Client: The target is a YhcH/YjgK/YiaL family protein from Flavicella, possibly a single domain of it: MILDKIDNQHLYSNCHPRFKKAFDYINQTDLSEAKLGKHSIDGDEVFGILMEYNTLKEVICKSESHKKYIDIQYMVAGEENVGMTTLVNQKPTTPYNETEDFTFYTLEPLPKLKLKTGYFAIFFPDDIHQTMIQVDYPKKLRKFVIKVLKDEL

The starting binder is this nanobody: DVQLVESGGGLVNPGGSLRLSCAASGRSVSTLSFGWFRQAPGKEREFVVAILPGGETHDAVSLEGRFTISRDNAKNTVYLQINSLRPEDTAVYYCASSDSDSVESAYDEEKYQYWGQGTLVTVSS

This is the structural model for those sequences.
């Protein structure tokens, strides 16, 4: 798992062949004014989802992992807490959903970091992450989630 | 198989309110995600608001909280309440549903499998 300010993107752009396209899209797009929903960056290999939502109490926020895609989550405006742990032997609450590319978990409370405006997080397949968590109270935010095809093959 | 029928569109004055209905058949509304989308003349269809199976709702910030989605499980119907109507709200409003319960899928109109025919809302200028 990576959490850093967007100005440090150059430290991570070579961690995967498709990361540069993802960061370039963030740099070249006015995400504060862009259309909500899907943004095609490179077909199904790199795409983004621009969302706005209210943060929630931790107890109702889902903990999840992905197998097919790596997440780059960029906070355009606002903040949330993010819970995280490494996938080892945790039993899923539900089987892997191949159509939506997620597995859900019910876990003990996780360590939290704040994802705030101008920061990004990278979640690899072994990163169980719990997002949408309110910092102090429910608050609206704008977040861009880029899906990067893992393509280890 | 899910069928969606929108109703409640019409001509309204600026500042008025309107409630759109989306009657669903084939499956319970409690098991589906629903979204409202709108298409103004000459523009692309855009996201307005969504409700997930658990009752969680999400709306476009640019709409300033004027649009509220709700559902009535007994009537198998989803609603869109529109308040403080403005001329720029003139559009065809579409109800859509999806099997996904993912927040990310709620924003992606390509993830919605079932669509109504739309209902026209006209706000006089």
């Amino acid at each position: 798992m990576i959490l850093d300010k967007i100005d440090n993107q150059h430290l991570y752009s070579n961690c995967h062949p498709r990361f540069k396209k993802a960061f370039d899209y963030i740099n070249q797009t006015d995400l504060s004014e862009a259309k909500l929903g899907k943004h095609s960056i490179d077909g199904d290999e790199v795409f983004g989802i621009l969302m706005e939502y209210n943060t929630l109490k931790e107890v109702i926020c889902k903990s999840e992992s992905h197998k097919k895609y790596i997440d780059i989550q960029y906070m355009v405006a606002g903040e949330e807490n993010v819970g995280m742990t490494t996938l080892v032997n945790q039993k899923p609450t539900t089987p892997y959903n191949e159509t939506e590319d997620f597995t859900f978990y019910t876990l003990e409370p996780l360590p939290k970091l704040k994802l705030k405006t101008g920061y990004f997080a990278i979640f690899f397949p072994d990163d169980i992450h719990q997002t949408m968590i309110q910092v102090d109270y429910p608050k609206k935010l704008r977040k861009f989630v880029i899906k990067v095809l893992k393509d280890e093959l | 198989d899910v069928q969606l029928v929108e109703s409640g569109g019409g001509l309204v004055n600026p500042g008025g309110s309107l409630r759109l209905s989306c009657a669903a058949s084939g499956r319970s509304v409690s098991t589906l995600s629903f979204g409202w989308f709108r298409q103004a003349p000459g523009k692309e269809r855009e996201f307005v608001v969504a409700i997930l199976p658990g009752g969680e709702t999400h709306d476009a910030v640019s709409l300033e909280g004027r649009f509220t989605i709700s559902r009535d499980n007994a009537k198998n119907t989803v609603y869109l309440q529109i308040n403080s109507l403005r001329p720029e709200d003139t559009a065809v409003y579409y109800c859509a549903s999806s099997d996904s319960d993912s927040v990310e899928s709620a924003y992606d109109e390509e993830k919605y499998q079932y669509w109504g025919q739309g209902t026209l809302v006209t706000v006089s200028s």

Where does it sit?

Consultant: On target strands bearing K38, I49 to N54, E64, F102, F104, K140 and K147, and loops bearing K35, K62, E100 and M132. CDR3 makes most contacts, helped by CDR2 and the framework. Numbering is sequential along each chain, not an antibody scheme. All structures and outcomes here come from computation, with nothing measured experimentally.

Client: What does the first trial, S100R in CDR3, do?

Consultant: It is predicted to be neutral. Serine hydrogen-bonds to target E100, and arginine forms a salt bridge there instead, apparently an even trade. The starting design remains the current lead.

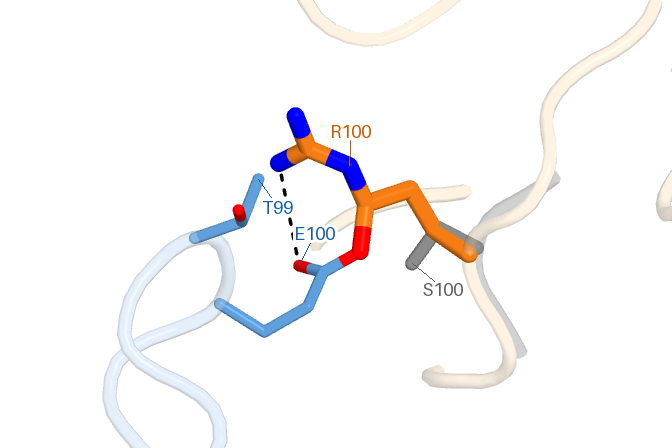
S100R near target T99 and E100, with the old side chain gray, the new one orange and target residues blue. The close-ups each come from a single predicted structure, whose polar contacts are dashed; the description keeps to bonds found in a majority of the models.

Client: And S100Y/S102N, both in CDR3?

Consultant: The pair is expected to help and becomes the current lead. Tyrosine gives up the hydrogen bond to target E100 but lies against T99 and E100. Asparagine supplies a new bond to E100 while still touching target F102. Neither change can be credited alone.

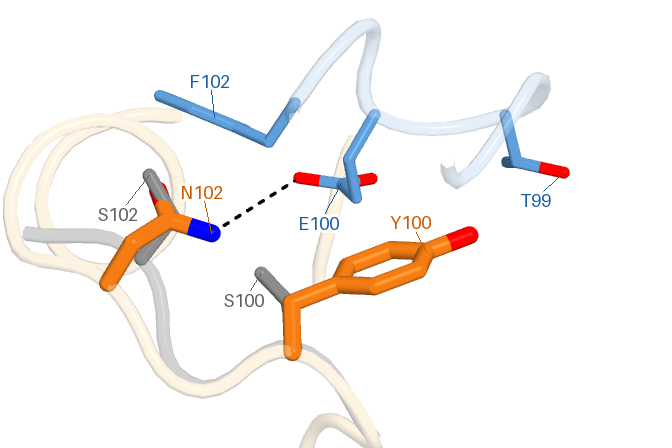
S100Y/S102N with target T99, E100 and F102.

Client: How about E56L/D59G in CDR2 with D108N in CDR3?

Consultant: These are predicted to be tolerated, without gain, and are not kept. Leucine makes a nonpolar contact with target L56, glycine loses the salt bridge to target K140, and asparagine rests on target K38 and I49 as aspartate does. Gains and losses may cancel.

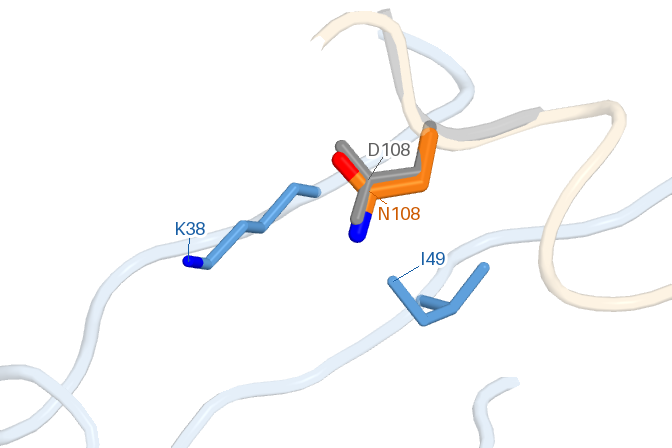
D108N beside target K38 and I49.

Client: What about N102W?

Consultant: It is computed to be strongly unfavorable. Tryptophan contacts target F102 and F104 but loses the hydrogen bond to E100. Aromatic contact seems a poor substitute for a polar partner in this acidic corner.

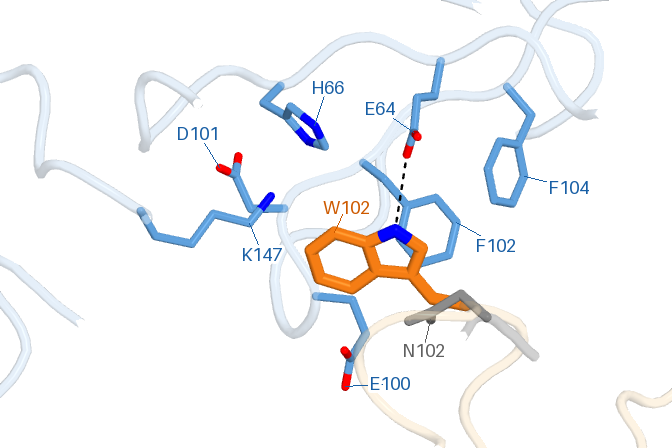
N102W among target E64, H66, E100, F102 and F104.

Client: And Y107H, further along CDR3?

Consultant: This variant is expected to be a stronger binder and is the new current lead. Histidine keeps tyrosine's contact with target M51 and its hydrogen bond to the E52 backbone, while leaving L36. Binder T57 and H58 gain hydrogen bonds to target N54, so the smaller ring may let CDR2 settle closer.

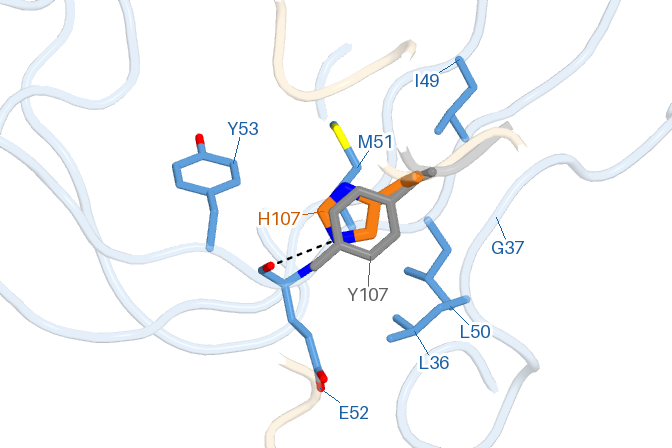
Y107H near target L36, M51 and E52.

Client: What happens with D101V/V103L/E104R in CDR3?

Consultant: The set is predicted to be severely damaging. No reliable pose emerges, so the new contacts are unknown. In the current lead, D101 and E104 form salt bridges with target K62 and K147, and V103 lies against target Y53 and M132. Removing both acids is a plausible cause.

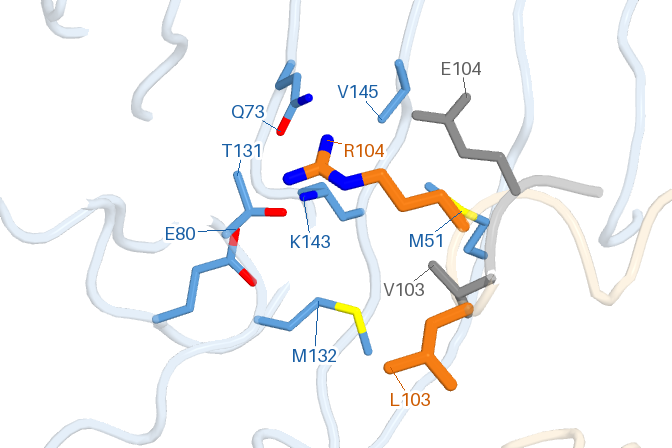
E104R and V103L laid onto the earlier pose, near target M51, M132 and V145.

Client: How does P53K/N102R fare, spanning CDR2 and CDR3?

Consultant: It is computed to be neutral, and the current lead stands. Binder position 53 has no lasting target contact either way. Arginine replaces the hydrogen bond to target E100 with salt bridges to E64 and E100, and contacts F102 and F104. Its proximity to positively charged target K147 may offset that.

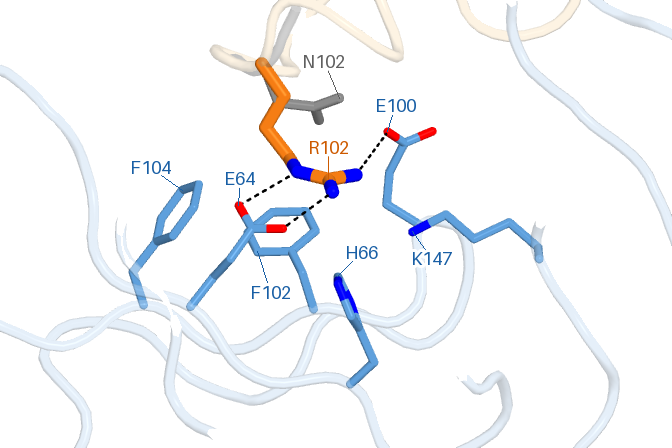
N102R with target E64, E100, F102, F104 and K147.

Client: And Y100P?

Consultant: It is expected to hurt badly and is dropped. The contacts with target T99 and E100 vanish, and the nanobody takes a different pose. Proline restricts the backbone and lacks an amide hydrogen, so it may distort CDR3.

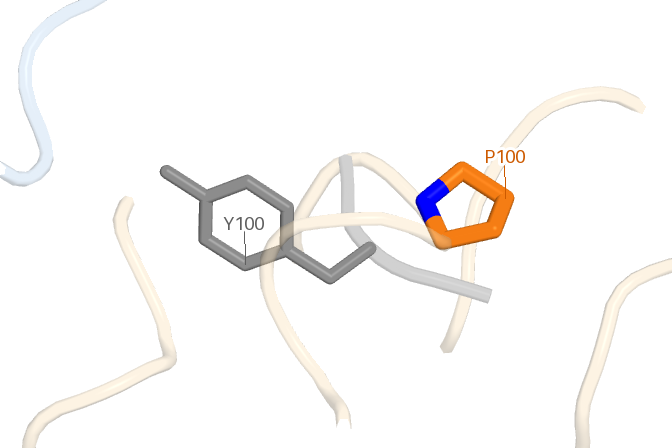
Y100P, with the old binder laid onto the new pose and no target residue close enough to draw.

Client: What of Y100K/V103Y/E104W?

Consultant: This is expected to be a far weaker binder. The pose is too uncertain to assign contacts. The changes remove the tyrosine against target T99 and the acid paired with target K147, and two large rings may crowd the area around target M51 and M132. Their separate effects are unknown.

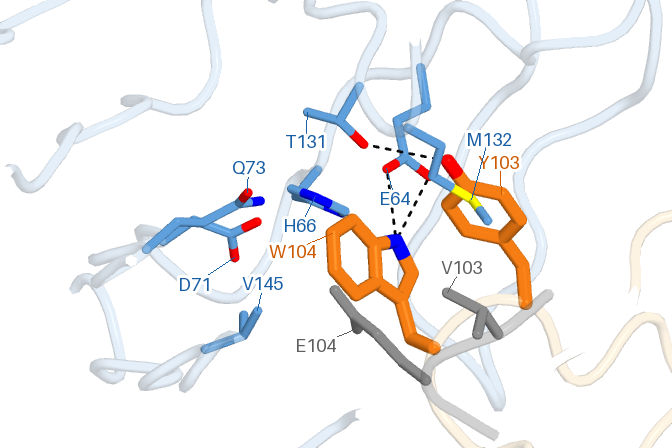
E104W and V103Y near target E64, D71, M132 and V145.

Client: And P53K/Y100S/N102R?

Consultant: That combination is predicted to be beneficial and becomes the current lead. Binder K53 still has no steady contact. Serine restores the hydrogen bond to target E100, while arginine pairs with target E64, bonds to the E100 backbone and rests on F102 and F104. Since P53K/N102R alone is predicted to be neutral, Y100S makes the difference in this setting. Perhaps the smaller residue lets arginine sit better.

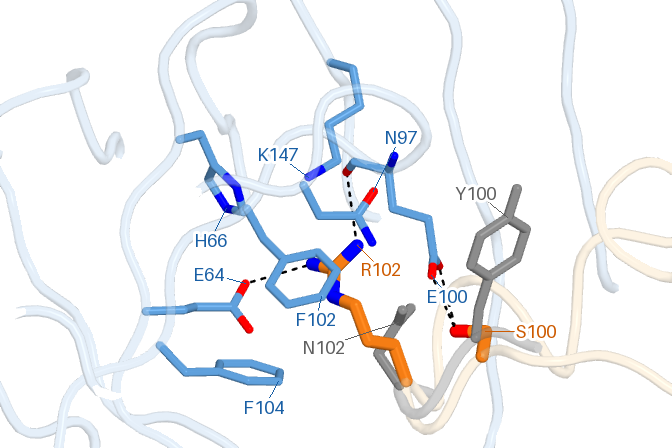
N102R and Y100S with target E64, E100, F102 and F104.

Client: What about D59Y in CDR2 with V103L/E110G in CDR3?

Consultant: They are predicted to be deleterious and are not kept. Leucine adds target M51 to valine's contacts, but tyrosine and glycine give up salt bridges to target K140 and K38. CDR2 also loses its hydrogen bonds to target N54. These polar losses probably outweigh the extra packing.

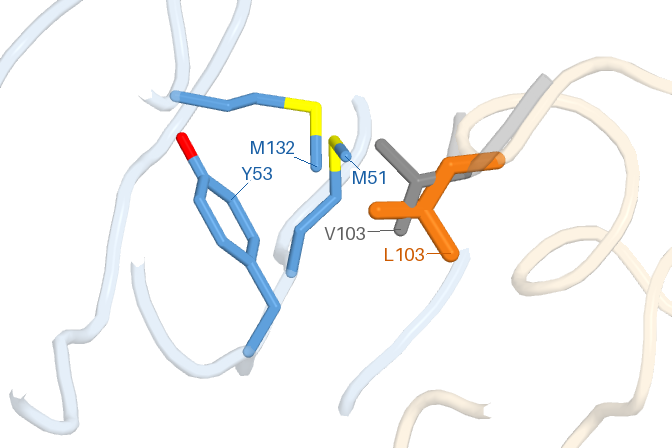
V103L against target M51, Y53 and M132.

Client: And V103I/E110W?

Consultant: The pair is computed to be highly unfavorable, with no dependable pose. Tryptophan cannot replace glutamate's salt bridge to target K38, and isoleucine adds bulk where valine meets target Y53 and M132. Either could contribute.

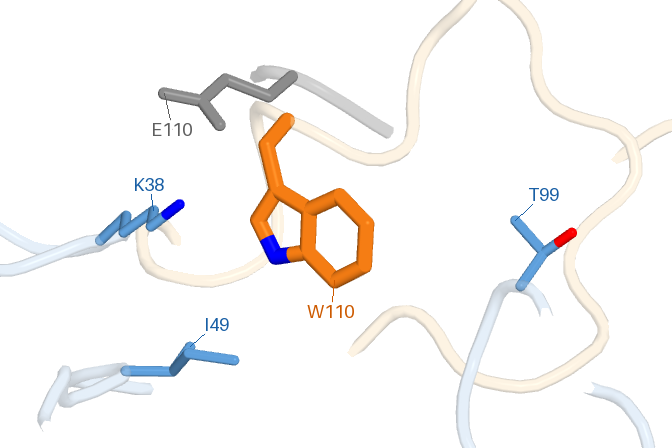
E110W laid onto the earlier pose, near target K38, I49 and T99.

Client: What does R102Y do?

Consultant: It is expected to hurt greatly, and no convincing pose forms. Tyrosine removes the charge that pairs with target E64. Together with the tryptophan result, this suggests that large rings suit the position poorly despite the target's nearby phenylalanines.

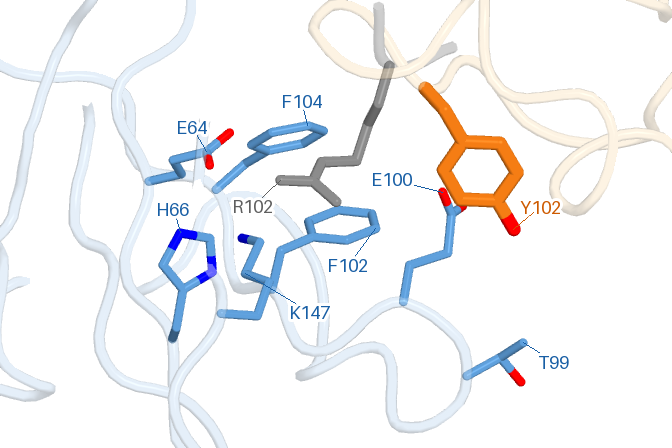
R102Y laid onto the earlier pose, near target E64, E100, F102 and F104.

Client: How about H58V in CDR2 with E109Q in CDR3?

Consultant: That is predicted to be very damaging. Histidine lies against target Y53 and N54 and bonds to the N54 backbone, whereas valine only grazes E52 and Y53. Binder T57 and R45 also lose hydrogen bonds to target N54 and K35. Position 109 makes no steady contact either way, so H58V is the likelier cause, though it is not isolated.

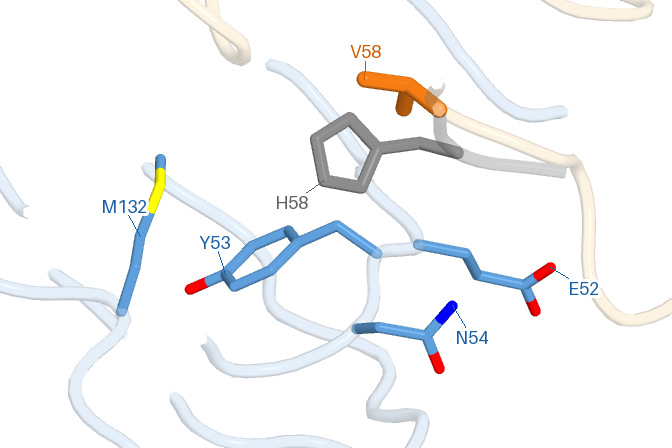
H58V near target E52, Y53 and N54.

Client: And D101I/D108E in CDR3?

Consultant: The variant is expected to be a much weaker binder and yields no trustworthy pose. Isoleucine cannot form the salt bridge to target K62, while glutamate lengthens the acid resting on target K38.

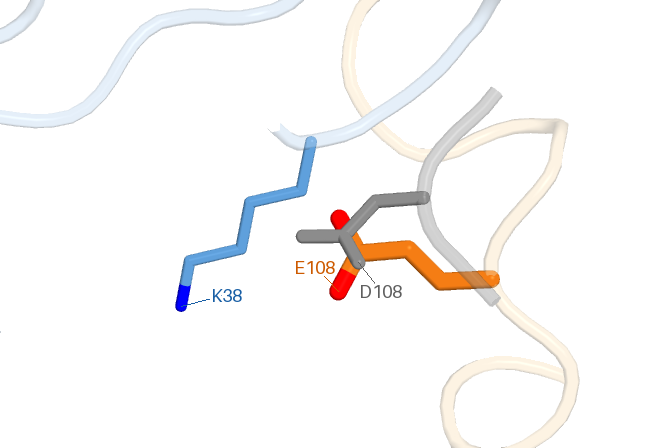
D108E beside target K38.

Client: What about D101I/D108Y?

Consultant: This is predicted to be strongly deleterious, again without a reliable pose. Tyrosine brings an uncharged ring toward target K38, and the acid facing target K62 is gone. The shared D101I is suspect, but it is never tested alone.

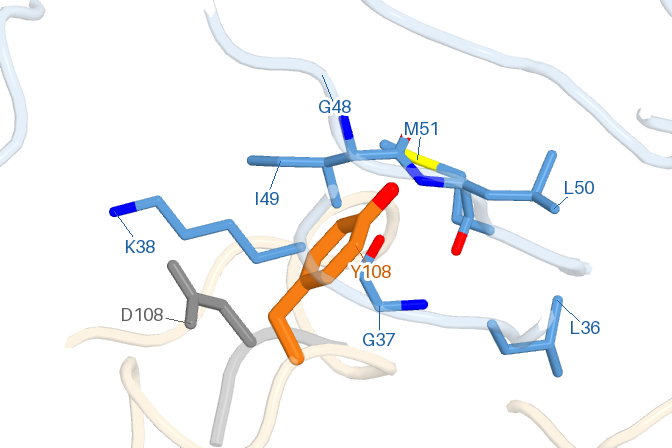
D108Y laid onto the earlier pose, near target L36, K38 and I49.

Client: Which design is best overall?

Consultant: The one carrying P53K/S102R/Y107H relative to the start, with serine back at position 100. It is expected to be a far stronger binder than the start, and its modelled interface is confident: DVQLVESGGGLVNPGGSLRLSCAASGRSVSTLSFGWFRQAPGKEREFVVAILKGGETHDAVSLEGRFTISRDNAKNTVYLQINSLRPEDTAVYYCASSDSDRVESAHDEEKYQYWGQGTLVTVSS

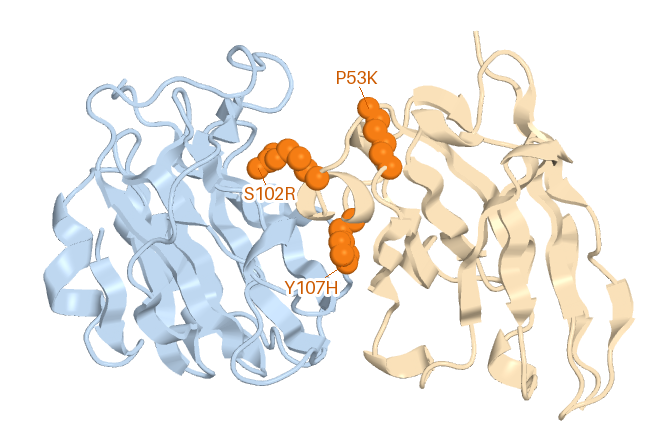
The final complex, with the target pale blue, the binder pale orange and side chains that differ from the start as orange spheres.

Client: So what does this target want from a binder?

Consultant: The predictions favor acids facing its lysines: binder D101 with K62, E104 with K147, E110 with K38 and E44 with K35. The bridge from D59 to target K140 seems more dispensable. Near target E64 and E100, they favor arginine at binder 102 together with serine at 100. Along the target's M51 to N54 strand, they favor histidines at binder 58 and 107, which bond to its backbone, and compact valine at 103.

They argue against proline at 100 and large aromatics at 102. Replacing H58, enlarging V103 or removing the acids at 101, 104 and 110 also looks risky, although that evidence comes only from combined changes.